Side-chain substitutions in a nanobody directed at a TorD family chaperone

The starting design was a nanobody of 115 residues, modelled against a mostly helical surface of a cytoplasmic TorD family chaperone from Actinomycetaceae. All structures and binding outcomes described here came from computational prediction, not from measurement.

Target sequence: MLDFQDIDAFAAAFTVLGRLHVQPADQQTRAQVCSMLDEWPLSPSVSEHTATGLELLRESALAEESDSDVVTDYDTLYGISAGAKVPPFESVHRGEDRLVFDKQTLEVRSAYAELGLQAPRYNAEPDDHVGLELDFLGRCLDARLNGNAQAFDAAVTFTRDHVEQWAPAMLEAAFEQATTSWLKGVIALSRGAVDSWIGALNADA

Starting nanobody: QVQLQESGGGLVQPGGSLRLSCAASGSLDDRNLMGWYRQPPGKQREWVATIFSFSRKFYADSVKGRFAISRDNAKNTVYLQMNDLKPEDTAVYYCNAFVGLQESWGQGTQVTVSS

The two are predicted to dock like this:
Amino acid sequence: MLDFQDIDAFAAAFTVLGRLHVQPADQQTRAQVCSMLDEWPLSPSVSEHTATGLELLRESALAEESDSDVVTDYDTLYGISAGAKVPPFESVHRGEDRLVFDKQTLEVRSAYAELGLQAPRYNAEPDDHVGLELDFLGRCLDARLNGNAQAFDAAVTFTRDHVEQWAPAMLEAAFEQATTSWLKGVIALSRGAVDSWIGALNADA
Amino acid sequence: QVQLQESGGGLVQPGGSLRLSCAASGSLDDRNLMGWYRQPPGKQREWVATIFSFSRKFYADSVKGRFAISRDNAKNTVYLQMNDLKPEDTAVYYCNAFVGLQESWGQGTQVTVSS
């Protein structure tokens, strides 16, 4: 059974990780994240991906990886140029046409609207970015902690219909393609969070 | 769009205390990632503390044990209680919020700790 502390831990982890996928992290953001590692909400004993992610983020700090290297890695991986190595959109990985703004995009948009939420670049960028989906889980769990009991059901449904259908595979591919310890660490930590969350839901069933 | 307004800065002696407030206005949802940053004279802006909507709080090593971040969700206000202030705490303090993934910053409030 997920208790209040478990829900709070997942909410915090997903909020941080969602932010880190939607734009490249500057030095200030990387320092902030690295200061959280000793108190990271999710246990590395539950997932080897969490352990790997924490180790890689510490390595990034010790190596003093530059903003330029991190931005280049992010742009190459998620595609500022003509093509991403691993596109970060659910519809690209699940859609039959490999196009953004597909069925999954509209389903995700509808789920956000049920909590009164809207993607920050509505109609300019697809709603089904991996960072936005993780952020949505964080928001659902935070709403549950603040008295919205139905928000937990929304998080579970969204996980079953969307996150678990593509995010673990996308994150595995992204981990293989990323080149900085920073981005590999963020990806591994995200895989650990997703796997731990899914595992917790399966144990409650 | 969220607008952030800091208050509570000023001049204080070493060892003294100040409480900064950051009032958020505009459309807020149930969840914000809010925090405090500071820019010392001639240095880059640095992170001070972060609070998640419920209970988790994180602090930079330089302020742990002396500073406490808190939040009043009903007022959409975040506080930074600063105790045992030192000259090196002198900086412009900025409030920061993420509403969704959109980052917003306050205008800053000056804190001066002088002997």

Residues are numbered sequentially along each chain, not by an antibody scheme. The nanobody's CDR1 formed salt bridges with target Arg139 and Asp142. In CDR2, Phe52 lay against target Ala12, Thr15 and Val16, Arg56 paired with target Asp8, and Thr50 hydrogen-bonded to target Gln32. Framework Trp47 rested on target Gln32 and Ser35, while CDR3 reached target Arg19 and its surroundings. Each candidate was made from the best design so far, called the parent sequence, and compared with it.

The first candidate combined Ser53Thr and Leu101Tyr. Ser53 had hydrogen-bonded to target Asp142, and Leu101 had contacted target Arg19, Val22, Leu132 and Asp135. The substitutions were predicted to be roughly neutral for affinity, and the parent was kept. Thr53 preserved the hydroxyl and its bond, while Tyr101 exchanged target Arg19 for Pro120, suggesting an even trade.

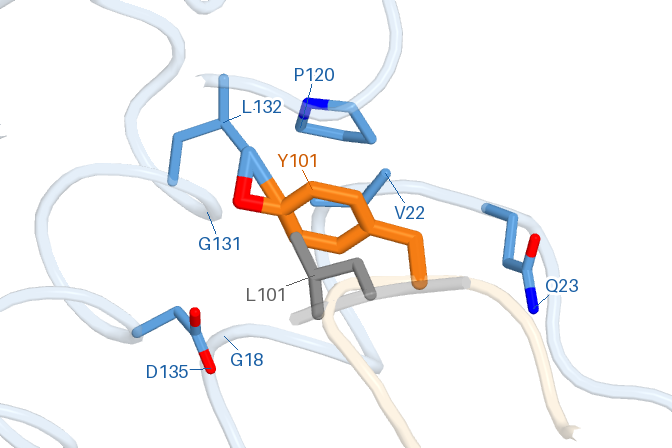
Leu101Tyr near target Val22, Pro120, Leu132 and Asp135, with the old side chain gray, the new one orange and target residues blue. Only one of the repeated predictions is pictured each time, with dashes for its possible hydrogen bonds; a bond that most other predictions lack is treated as absent in the text.

Phe54Asn and Leu101Met replaced a ring lying against target Phe4 and Leu145 and the leucine beside target Val22 and Leu132. Together they yielded a looser predicted binder and were discarded. The complex could not be modelled reliably, so there were no new contacts to explain the loss.

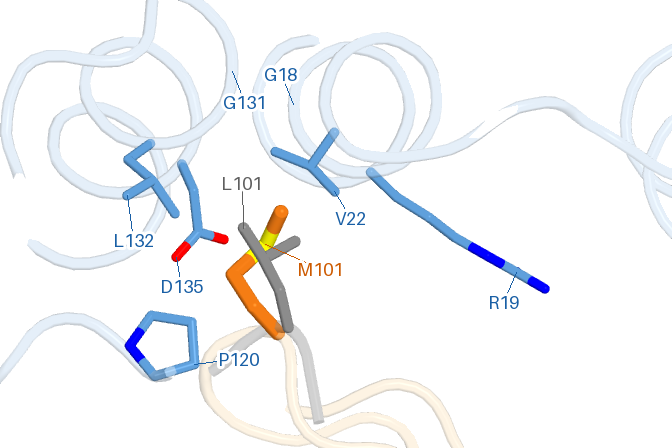
Leu101Met near target Arg19, Val22, Leu132 and Asp135.

Ser53Phe removed the hydroxyl bonded to target Asp142, and Phe58Ile replaced a ring touching target Met36 and Glu39. This candidate showed a large loss in predicted affinity and was rejected. Its placement was uncertain. Facing a carboxylate with a nonpolar ring may have been costly, but neither substitution was tested alone.

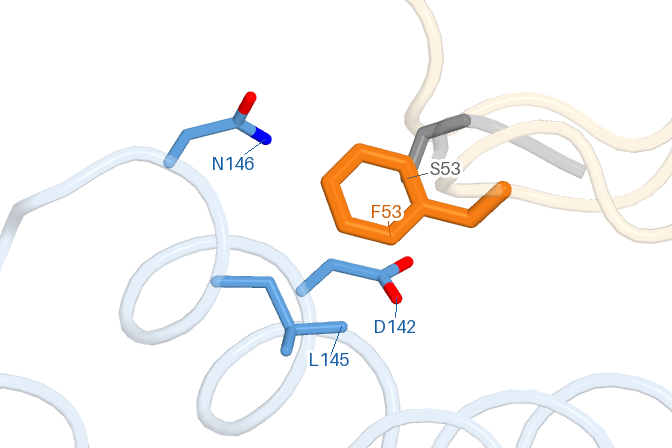
Ser53Phe beside target Asp142, Leu145 and Asn146.

Gly100Phe and Gln102Glu altered CDR3, where Gly100 had only grazed target Asp135 and Arg139 and Gln102 had no consistent partner. The substitutions greatly enhanced predicted affinity, and this candidate became the parent sequence. Phe100 settled among target Tyr112, Leu117, Gln118, Ala119, Leu132, Asp135, Phe136 and Arg139, while Glu102 brushed target Pro120. Binder Asn32 also gained a hydrogen bond to target Arg139. Burying a ring in a partly hydrophobic site that glycine had left empty was a plausible explanation, although the two substitutions were not separated.

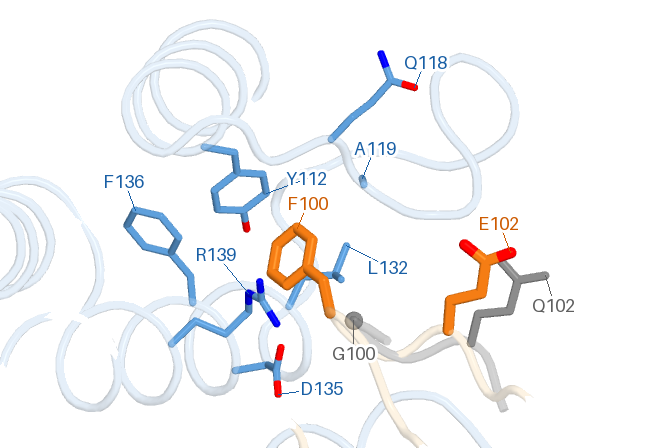
Gly100Phe and Gln102Glu, with target Tyr112, Leu132, Phe136 and Arg139.

Leu33Ile, Arg56Lys and Val99Tyr followed. Leu33 had lightly touched target Thr15, Arg19 and Gln32, and Val99 had grazed target Arg139. Arg56 had paired with target Asp8 and contacted Ala9 and Pro41. The combination gave a looser predicted binder and was set aside. Ile33 met target Thr15 and Tyr99 reached target Leu117, but Lys56 touched target Asp8 without forming a salt bridge. Lysine preserves the charge but lacks arginine's broad guanidinium group, which may have mattered here.

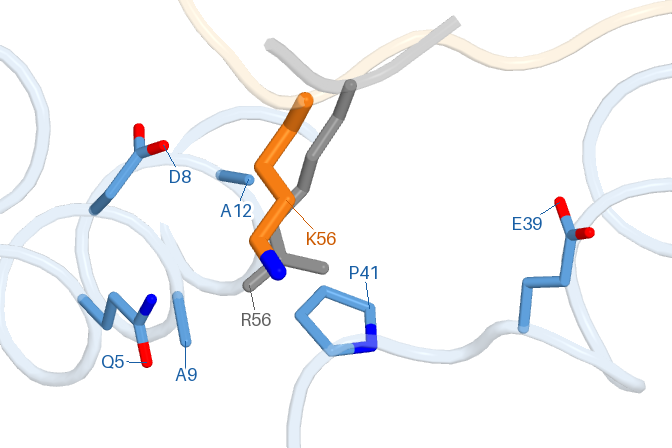
Arg56Lys near target Asp8, Ala9 and Pro41.

The next candidate carried Phe52Leu, Phe58Lys and Glu103Asp. Phe52 had covered target Ala12, Thr15, Val16 and Met36, Phe58 had also contacted that methionine, and Glu103 had skimmed target Arg19. Predicted affinity fell far below that of the parent, which was retained. No dependable binding geometry emerged. Shrinking one hydrophobic neighbor of target Met36 while giving the other a charge may have disrupted the patch.

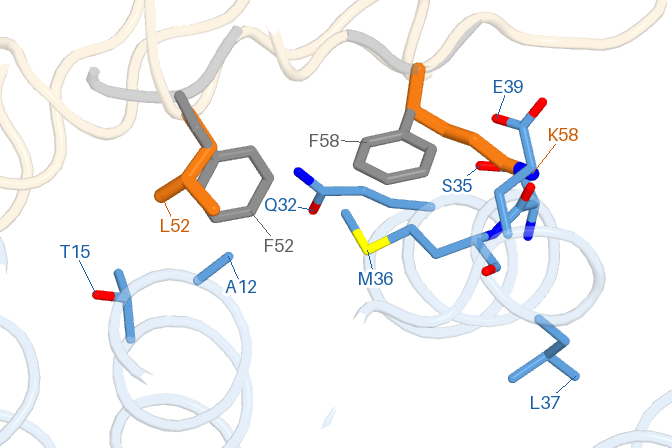
Phe52Leu and Phe58Lys, laid onto the parent's pose, near target Ala12, Thr15, Met36 and Glu39.

Arg31Thr changed a residue then resting against target Asn146, and Phe100Tyr added a hydroxyl to the ring beside target Tyr112, Leu132 and Phe136. The pair was approximately neutral for predicted affinity and was not adopted. Thr31 had no regular partner. Tyr100 left those three target residues but contacted Gln118, Ala119, Pro120, Asp135 and Arg139, so the more polar ring appeared to find an alternative seat.

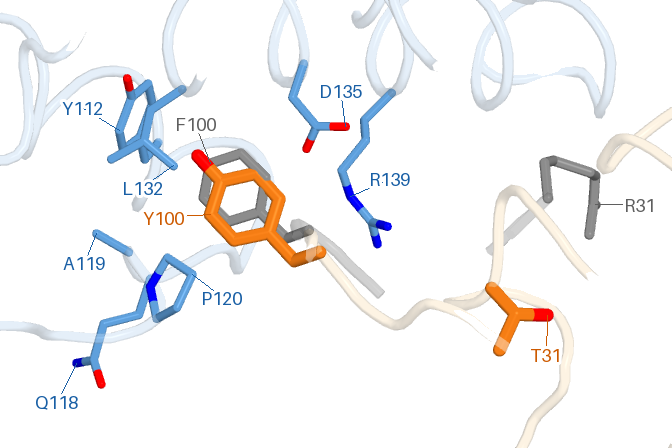
Phe100Tyr and Arg31Thr, with target Gln118, Ala119, Pro120 and Arg139.

Phe100Tyr was then combined with Phe52Gly, Tyr59Gln and Phe98Trp. Phe100 and Phe52 had occupied their hydrophobic sites, Tyr59 had grazed target Ser35, and Phe98 had leaned on target Arg19. These changes yielded a far looser predicted binder and were dropped. The model could not place it with confidence. Deleting the side chain over target Ala12 and Val16 was one plausible cause among several.

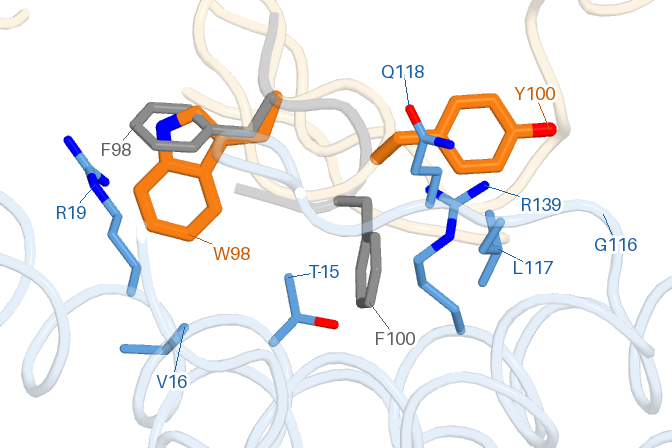
Phe100Tyr and Phe98Trp, laid onto the parent's pose, near target Arg19, Leu117 and Arg139.

Leu28Ile and Asp29Ser changed CDR1 residues that lacked stable contacts in the parent. They came with Phe58Val and Phe98Leu, which replaced rings against target Met36 and Arg19, respectively. The binder showed a gain in predicted affinity and became the parent sequence. Ile28 remained uninvolved, but Ser29 hydrogen-bonded to target Asp142, a partner that an aspartate would tend to repel. Val58 contacted target Ser35 and Met36, Leu98 retained target Arg19, and binder Arg31 gained a salt bridge to target Asp8. Smaller aliphatic side chains apparently sufficed at 58 and 98, though the gain belonged to the whole set.

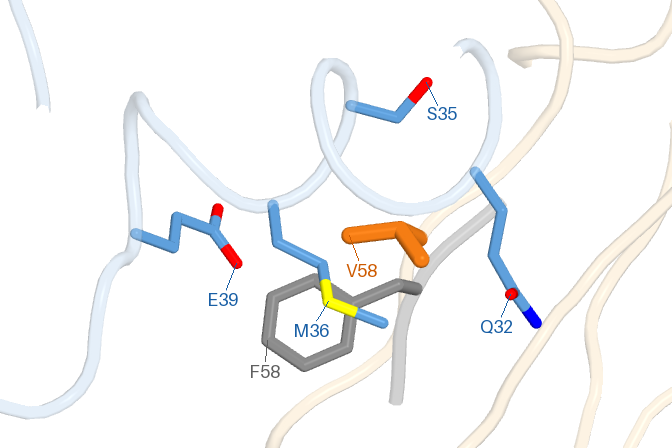
Phe58Val beside target Gln32, Ser35, Met36 and Glu39.

Arg31Val, Asn32Gly and Phe54Gly came next. Arg31 had formed salt bridges with target Asp8 and Asp142, touched Leu145 and hydrogen-bonded to Asn146. Asn32 and Phe54 had only brushed target Arg139 and Asp8, respectively. The substitutions enhanced predicted affinity and were carried forward as the new parent. The new residues made only marginal contacts, but the backbones of binder Ser29 and Asp30 now hydrogen-bonded to target Asn146 and Arg139, respectively. Removing bulk may have let CDR1 settle against this helix, outweighing the lost salt bridges.

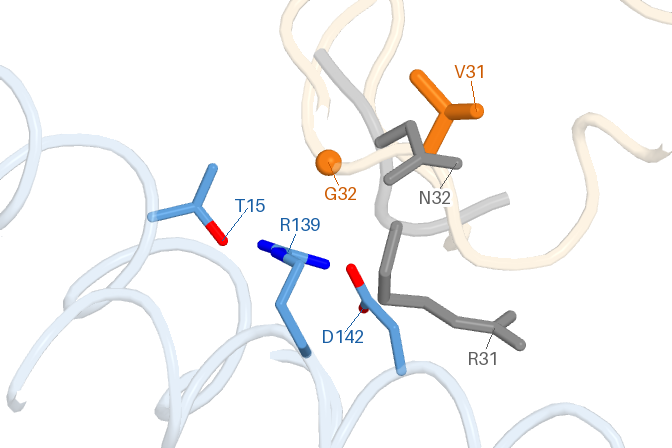
Arg31Val and Asn32Gly near target Thr15, Arg139 and Asp142, with the old binder laid onto the new pose.

Thr50Leu, Arg56Lys and Glu103Phe altered the hydrogen-bond partner of target Gln32, the salt-bridge partner of target Asp8, and a residue skimming target Arg19. The result was a far looser predicted binder, which was discarded. No reliable complex was obtained. Leucine cannot supply threonine's hydrogen bond, and lysine had already failed to reproduce the salt bridge, so two polar anchors may have been lost together.

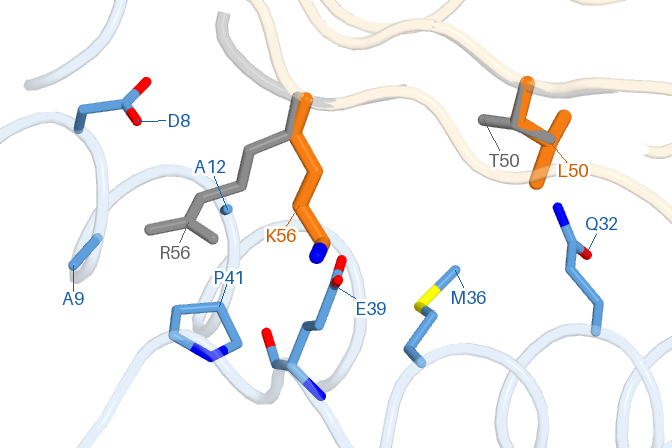
Arg56Lys and Thr50Leu, laid onto the parent's pose, near target Asp8, Gln32 and Pro41.

Another candidate carried Ser29Ala, Leu33Phe, Gly54Trp and Ser55Lys. Ser29 had bonded through its backbone to target Asn146, Leu33 had contacted target Thr15, and Gly54 and Ser55 had grazed target Asp8. Predicted affinity was about level with the parent, which stayed. Ala29 kept the backbone bond, and Lys55 remained marginal. Phe33 spread across target Thr15, Gln32 and Met36, while Trp54 reached target Phe4, Gln5, Asp8 and Leu145. The contacts did not explain why this broader interface brought no gain.

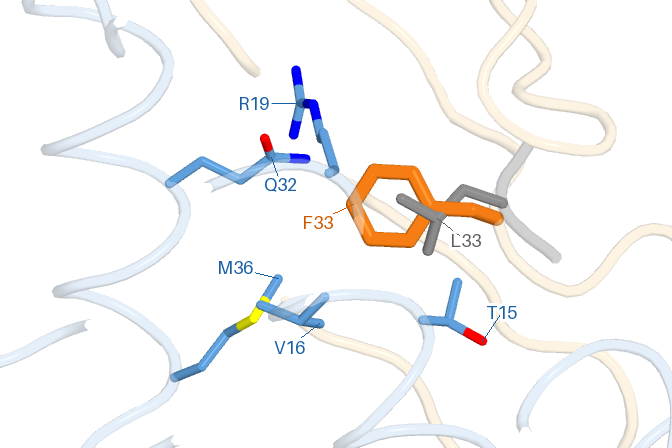
Leu33Phe among target Thr15, Val16, Gln32 and Met36.

Leu33Val, Ser53Leu and Phe100Tyr changed residues lying against target Thr15, target Asp142 and the site around target Phe136, respectively. They sharply reduced predicted affinity and were rejected. The binder had no well-defined position. As in the Ser53Phe candidate, a purely nonpolar side chain had replaced the serine beside a carboxylate, although the other changes could also have contributed.

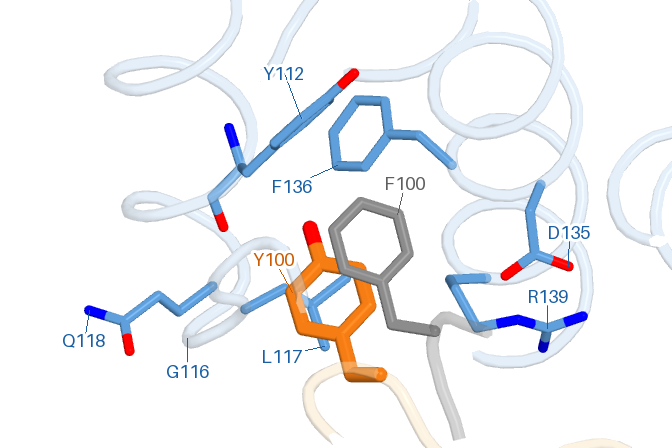
Phe100Tyr, laid onto the parent's pose, near target Tyr112, Leu117, Phe136 and Arg139.

Ser29Phe and Phe100Tyr replaced the serine bonded to target Asn146 and the ring seated among target Tyr112, Leu132 and Phe136. This pair yielded a far looser predicted binder and was not kept. Phe29 contacted target Leu117 and Ala143 and lost the backbone bond, while Tyr100 retained only target Leu117. Since tyrosine had been tolerated in an earlier parent, crowding of both rings near that leucine was a possible cause.

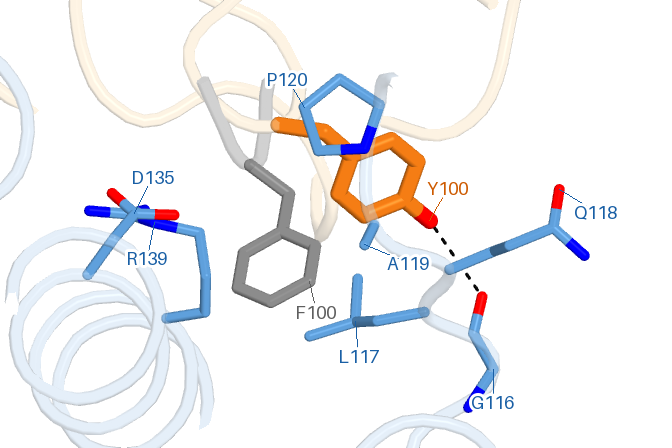
Phe100Tyr near target Leu117, Gln118, Asp135 and Arg139.

Phe52Leu, Ser53Tyr and Ser55Leu were applied to CDR2. Phe52 had contacted target Ala12, Val16 and Met36, Ser53 had rested against target Asp142, and Ser55 had brushed target Asp8. The candidate showed near parity in predicted affinity, leaving the parent in place. Leu52 kept target Ala12 and Val16, and Leu55 had no lasting partner. Tyr53 lay along target Asp142, Leu145 and Asn146 and hydrogen-bonded to the asparagine, perhaps offsetting the loss of both CDR1 backbone bonds. Position 53 could thus accept a large side chain, at least one bearing a hydroxyl.

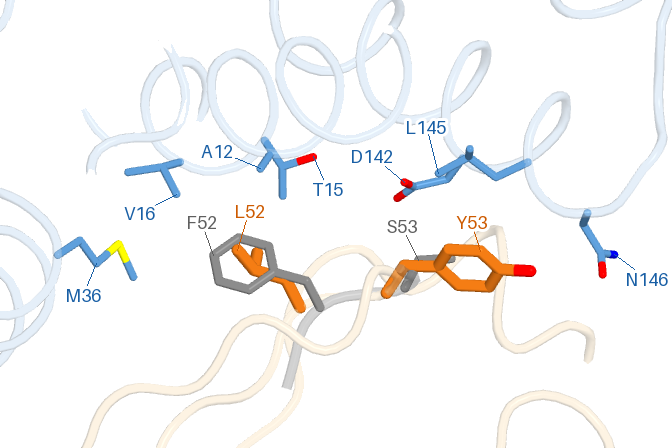
Phe52Leu and Ser53Tyr, with target Ala12, Val16, Asp142 and Asn146.

Asp30Ser changed a residue that bonded through its backbone to target Arg139 and touched Ala143, while Phe100Asp put a charge in place of the buried ring. The substitutions were about neutral for predicted affinity and were not adopted. Ser30 made only faint contacts, and Asp100 touched only target Leu117. Binder Leu101 shifted toward target Tyr112, and Ser29 bonded to the backbone of target Gly116 instead of Asn146. This rearrangement may have compensated, showing that the ring was not indispensable in the model.

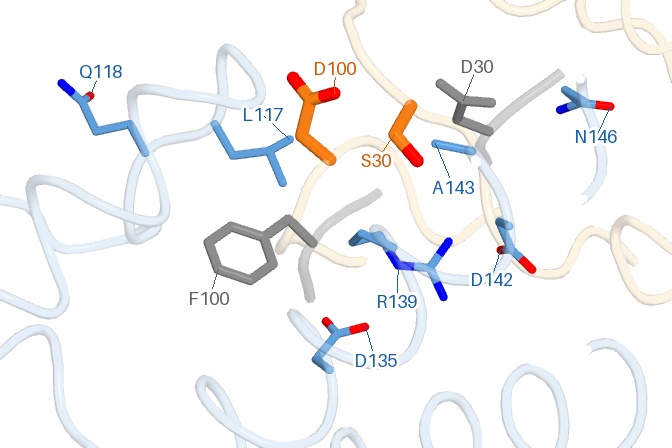
Phe100Asp and Asp30Ser near target Leu117, Asp135, Arg139 and Ala143.

Phe100Asp was also combined with Leu33Val, Phe52Leu and Ser55Gly. Besides the ring near target Phe136, these replaced residues contacting target Thr15, covering target Ala12, Val16 and Met36, and grazing target Asp8. The binder was predicted to be far looser, and the parent was retained. No trustworthy arrangement was found. Asp100 and Leu52 had each been tolerated in other candidates, so either Leu33Val or the combined loss of hydrophobic surface may have been responsible.

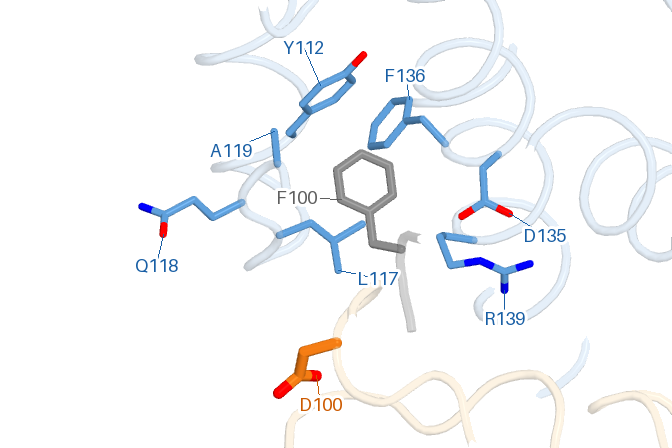
Phe100Asp, laid onto the parent's pose, near target Tyr112, Leu117, Asp135 and Phe136.

The best design overall carried Leu28Ile, Asp29Ser, Arg31Val, Asn32Gly, Phe54Gly, Phe58Val, Phe98Leu, Gly100Phe and Gln102Glu. Its interface was modelled with confidence, and its predicted binding was far better than that of the starting design.

Final nanobody: QVQLQESGGGLVQPGGSLRLSCAASGSISDVGLMGWYRQPPGKQREWVATIFSGSRKVYADSVKGRFAISRDNAKNTVYLQMNDLKPEDTAVYYCNALVFLEESWGQGTQVTVSS

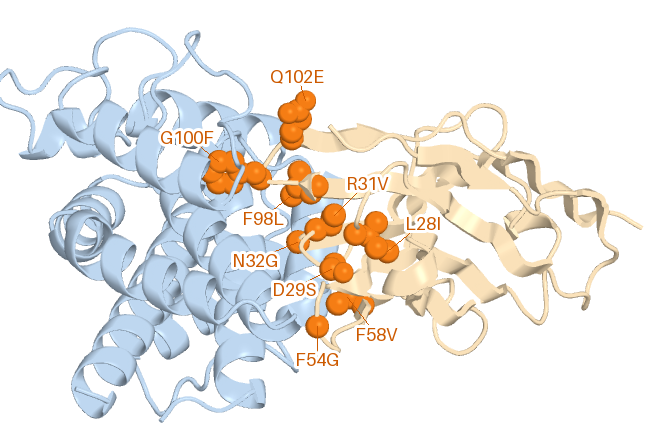
The whole final complex, with the target pale blue, the binder pale orange and side chains that differ from the start as orange spheres.

The predictions favored a binder that covered two hydrophobic regions of the target. In one, binder Phe100 sat among target Tyr112, Leu117, Leu132 and Phe136, with Leu101 beside target Val22 and Leu98 against target Arg19. In the other, binder Phe52 and Val58 covered target Ala12, Val16 and Met36, near binder Leu33 and Trp47. The favored polar anchors were Arg56 for target Asp8, Thr50 for target Gln32, and a hydroxyl-bearing residue at 53 beside target Asp142. Small residues at 29, 31 and 32 accompanied CDR1 backbone bonds to target Arg139 and Asn146, while position 54 needed no side chain.

Because substitutions were always tested in groups, the cautions remained inferences. The predictions disfavored candidates with lysine at 56 or 58, leucine at 50, glycine at 52, phenylalanine at 29, a purely nonpolar residue at 53, or a β-branched residue at 33. Replacing Phe100 never improved predicted affinity, and candidates that altered both hydrophobic regions at once were predicted to bind far more weakly.